The target is the ribosomal silencing factor RsfS from Cyanophyceae: MTETATLTDTNQTTEHTIEQLAFLAAEAADDRKAGDMLLIDISQVSTLADYLLIVSGFSKVQLRAISGSIIDKIEEQLQRLPLRTEGQDRGGWILLDYGDLIVHIMMPEQREFYNLEAFWGHGQVVPLPQAS

The starting binder is a nanobody: QVQLQESGGGLVQAGGSLRLSCAASGNTFGYNNMGWYRQAPGKEREFVAGIIRRLILFYADSVKGRFTISRDNAKNTVYLQMNSLKPEDTAVYYCAVAENPDLRDPENADYWGQGTQVTVSS

The target site combines strands bearing E86, W93 and L95, a loop from G87 to G92, nearby L48, and a helical stretch including Q110, F113, Y114 and F119. Nanobody numbering is sequential along the chain. Every structure and binding outcome here is a computer prediction, with nothing measured. Each variant is compared with the baseline, the best design so far.

The first variant swaps G30L in CDR1 and N100K in CDR3. The backbone of G30 hydrogen-bonds to target R84, while N100 rests against target G87 and bonds to the backbone of R90. The pair is expected to hurt badly. No reliable binding arrangement emerges; both new side chains may be too large, and lysine also brings positive charge near target R90.

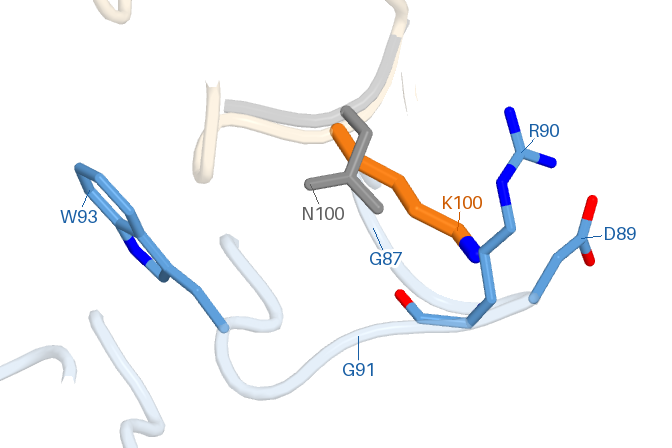
N100K, overlaid on the baseline pose near target G87, R90 and W93, with the old side chain gray, the new one orange and target residues blue. Dashes in these pictures mark polar contacts in a single prediction; the description keeps to bonds found in a majority of the models.

Next come R53K and F58L in CDR2. R53 forms salt bridges with target E86 and D97 and touches L95, but lies near the like-charged R84. F58 leans on target Y114. The expected harm is severe, and the binder's placement becomes uncertain. Lysine keeps the possible repulsion, while leucine gives up an aromatic ring; either could matter.

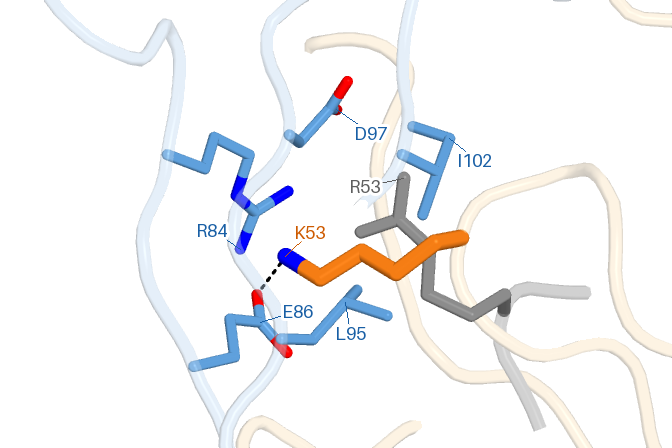
R53K beside target R84, E86, L95 and D97.

I56Q changes a CDR2 residue lying against target F119, and N108Q changes a CDR3 residue whose backbone bonds to target R90. This variant is expected to hurt. Q56 reaches target F119 and W120, and Q108 adds contact with R90, but binder R53 no longer nestles against E86 and binder E107 loses its bond to R90. A polar amide may be a poor partner for the aromatic patch.

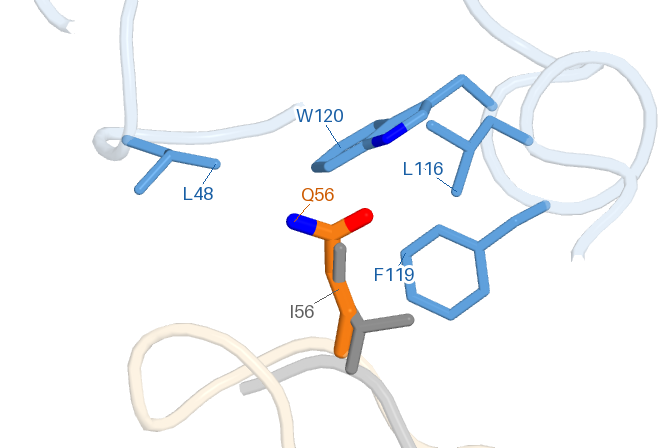
I56Q among target L48, L116, F119 and W120.

D102L and D110L replace acids in CDR3. D102 touches target W93 and Y114 and hydrogen-bonds to Q110 and Y114; D110 makes a salt bridge with target R90. Expect these swaps to hurt greatly. The model finds no convincing complex, plausibly because leucine can supply neither side-chain hydrogen bonds nor charge.

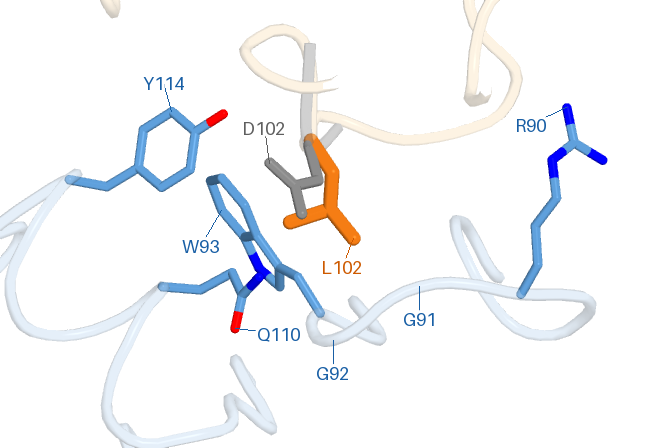
D102L, overlaid on the baseline pose near target W93, Q110 and Y114.

Another variant combines D102T, at the partner of target Q110 and Y114, with N108K, where the backbone bonds to target R90. It is expected to hurt heavily, leaving the pose unresolved. Threonine may not reproduce aspartate's bonds, and lysine could repel target R90.

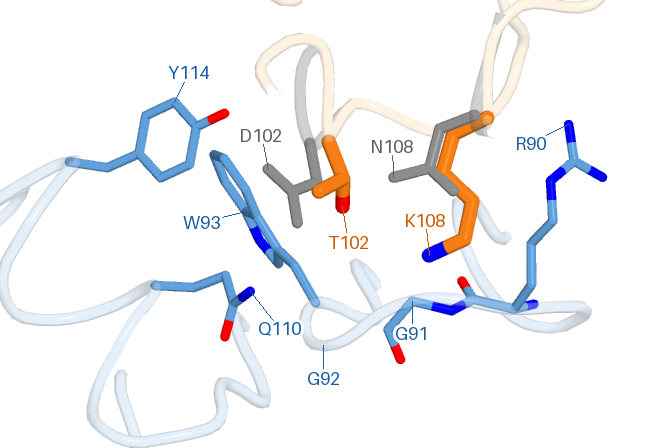
D102T and N108K, overlaid on the baseline pose near target R90, Q110 and Y114.

F58E replaces the ring against target Y114, while N100D alters the contact with target G87 and R90. Together they are expected to do major harm. No dependable pose remains to inspect, but burying charge against an aromatic ring or loop backbone is probably costly.

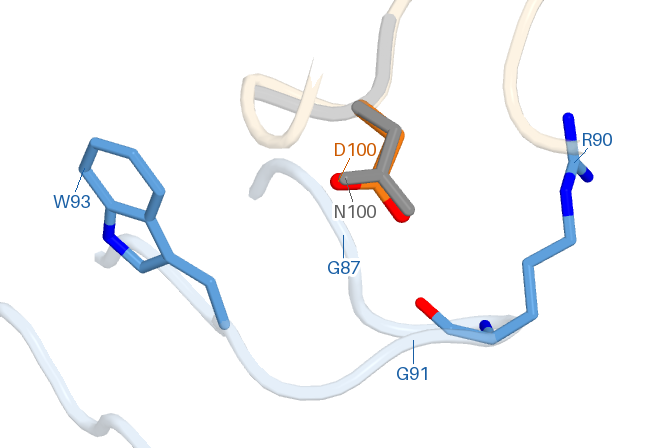
N100D, overlaid on the baseline pose near target G87, R90 and G91.

Binder P101 sits against target E86 and W93, and N108 bonds through its backbone to target R90. Swapping them as P101W and N108Y is expected to hurt a great deal. The complex is no longer well defined. Tryptophan may crowd the site and remove proline's restraint on CDR3, though tyrosine's share is unknown.

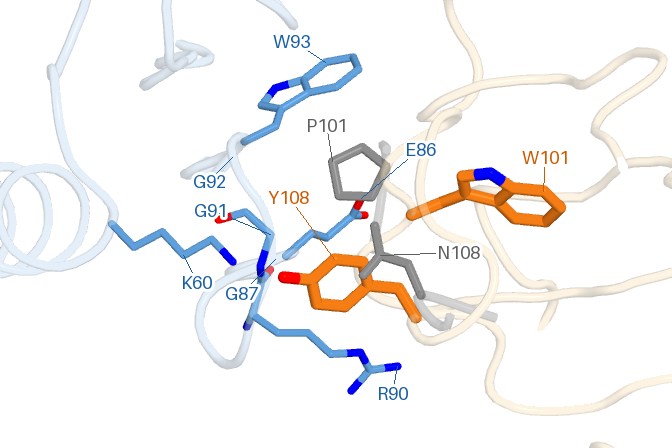
P101W and N108Y, overlaid on the baseline pose near target E86, R90 and W93.

F58W enlarges the ring on target Y114, and N100L removes the amide beside target G87 and R90. The prediction is that they hurt sharply, with no trustworthy placement. Tryptophan may not fit, and leucine's side chain cannot hydrogen-bond to the target loop.

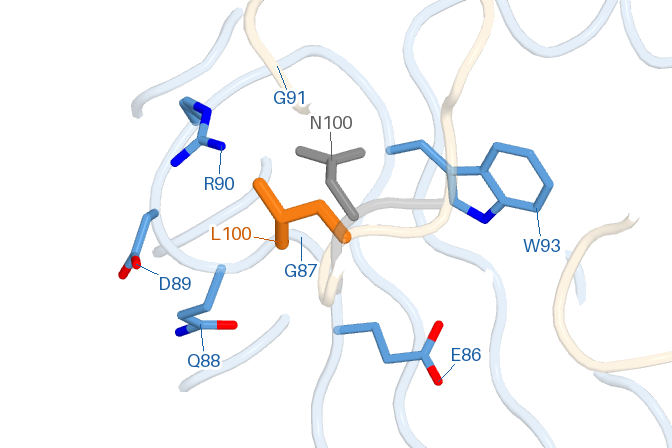
N100L, overlaid on the baseline pose near target G87, R90 and W93.

L55D changes the CDR2 residue touching target L48, and N100F again changes the neighbor of G87 and R90. Substantial harm is expected, and the binder finds no clear seat. Aspartate likely spoils a hydrophobic contact, while phenylalanine may be too bulky for the space by the loop.

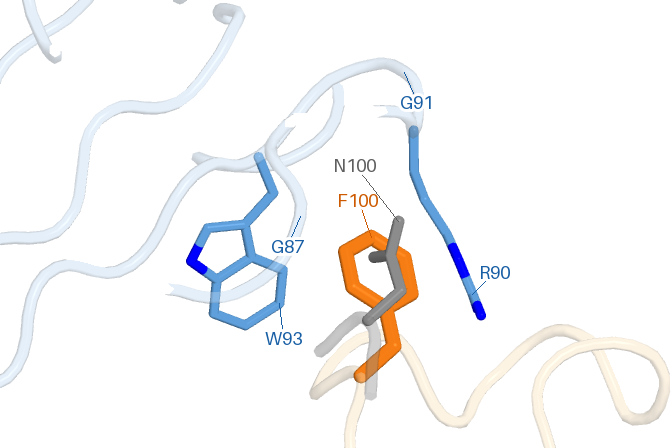
N100F beside target G87, R90, G91 and W93.

R53L removes the salt bridges to target E86 and D97 along with the charge near R84. It comes with N100T, at the contact with target G87 and R90. This pair is expected to help, and it becomes the baseline. L53 lies against target L95, while T100 only grazes the loop and W93. Binder F58 gains contact with W93, and binder D102 now touches G91 and bonds to the backbone of G92, although binder N108 loses its backbone bond to R90. Relief of repulsion and a more compact residue by the loop may both contribute, but their effects cannot be separated.

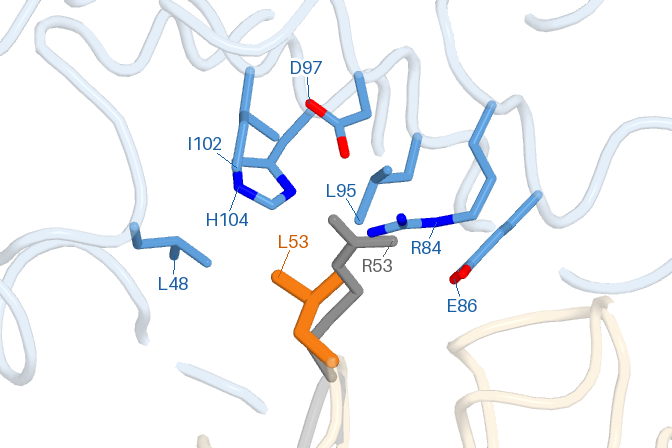
R53L among target L48, R84, E86, L95 and D97.

From this baseline come F58H and R104V. F58 now touches target W93, Y114 and L116. R104, in CDR3, rests on target F113, forms a salt bridge with E109 and bonds through its backbone to Y114. The swaps are expected to hurt considerably. Both new residues touch target F113 and Y114, but H58 misses W93 and L116, and V104 keeps the backbone bond without the salt bridge. Those losses probably explain the decline.

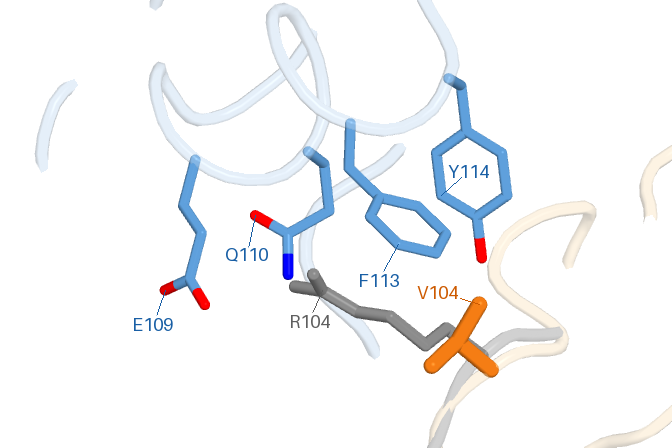
R104V near target E109, F113 and Y114.

E99K alters a CDR3 residue that just brushes target E86 and G87. Alongside it, D102P replaces the hydrogen-bond partner of target G92, Q110 and Y114. Their expected effect is to hurt severely, and no credible pose results. Proline cannot make aspartate's bonds and may distort CDR3; the charge reversal could add to the damage.

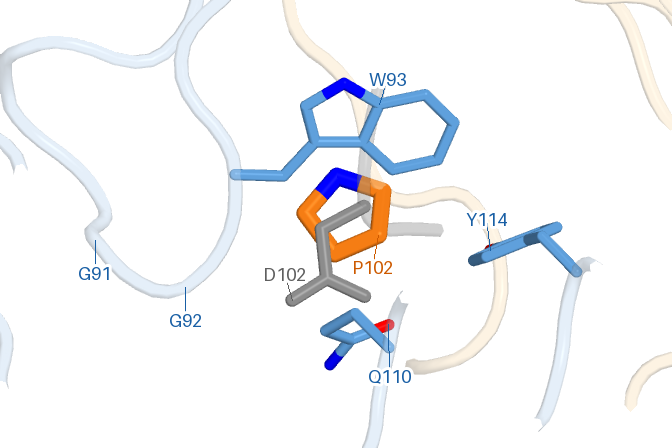
D102P near target G92, Q110 and Y114.

T28I in CDR1 and R54N in CDR2 replace residues with no lasting target contact. The variant is expected to help, so both swaps join the baseline. Neither new residue settles against the target. Elsewhere, binder I56 gains contact with L116 and T100 bonds to the backbone of R90, while binder N32 loses its bond to E86. The contacts do not clearly explain the gain, which may be indirect.

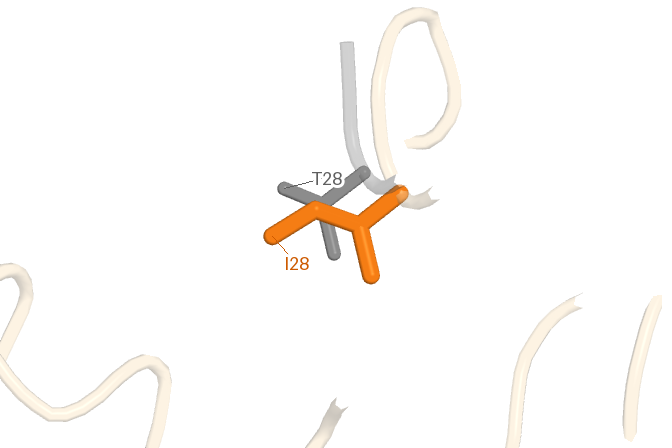
T28I, with no target residue close enough to be drawn.

L57A changes a CDR2 residue that makes no consistent target contact, and N108F changes one now resting on target R90. These are expected to help and are carried forward. A57 stays clear of the target, F108 covers target R90 and G91, and binder I56 loses contact with L116. The ring may suit the flat surfaces of arginine and glycine. Still, L57A could contribute, and tyrosine here fared poorly when paired with P101W.

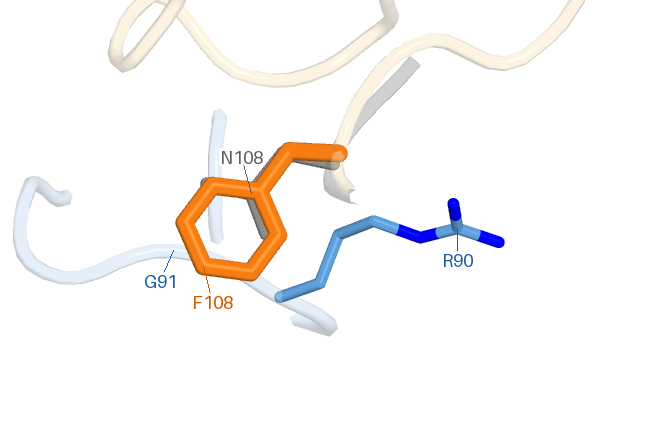
N108F beside target R90 and G91.

D102T returns, now with R104H. D102 bonds to target G92, Q110 and Y114, while R104 pairs with target E109 and contacts F113 and Y114. A large loss in binding is expected. T102 touches and bonds to target G91 but loses aspartate's bonds; H104 adds a bond to Y114 but lacks the salt bridge. Binder F47 also leaves F113, and E107 loses its bond to R90. The new bonds apparently cannot compensate.

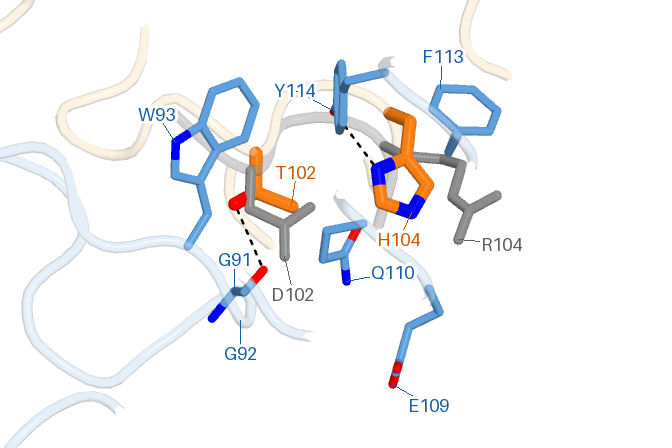
D102T and R104H near target G91, E109, Q110 and Y114.

The best design carries T28I, R53L, R54N, L57A, N100T and N108F. It is predicted to bind far better than the start, with a confidently modelled interface: QVQLQESGGGLVQAGGSLRLSCAASGNIFGYNNMGWYRQAPGKEREFVAGIILNLIAFYADSVKGRFTISRDNAKNTVYLQMNSLKPEDTAVYYCAVAETPDLRDPEFADYWGQGTQVTVSS

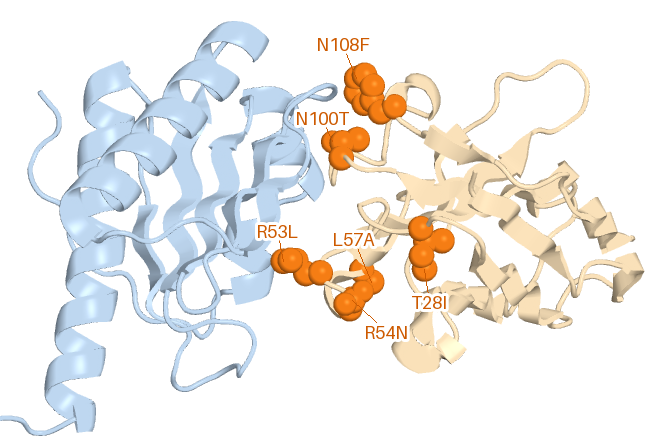
The final complex, with the target pale blue, the binder pale orange and side chains that differ from the start as orange spheres.

For this target, the predictions favor a hydrophobic CDR2 face: binder L53 against target L48, L95 and I102, L55 against L48, I52 against W93, I56 against F119, and F58 against W93, Y114 and L116. Binder F47, in the framework, meets target F113, and N33 hydrogen-bonds to E86.

In CDR3, they favor compact T100 beside the target loop, P101 against E86 and W93, and D102 bonding to G92, Q110 and Y114. Binder R104 supplies a positive charge for target E109. Target R90 takes the ring of F108, the charge of D110 and hydrogen bonds from the CDR3 backbone.

The predictions argue against bulky or charged residues at binder position 100, polar ones at 55 and 56, and replacing F58, P101, D102 or R104. Because every swap came with a partner, these preferences are inferences, firmest where several variants agree.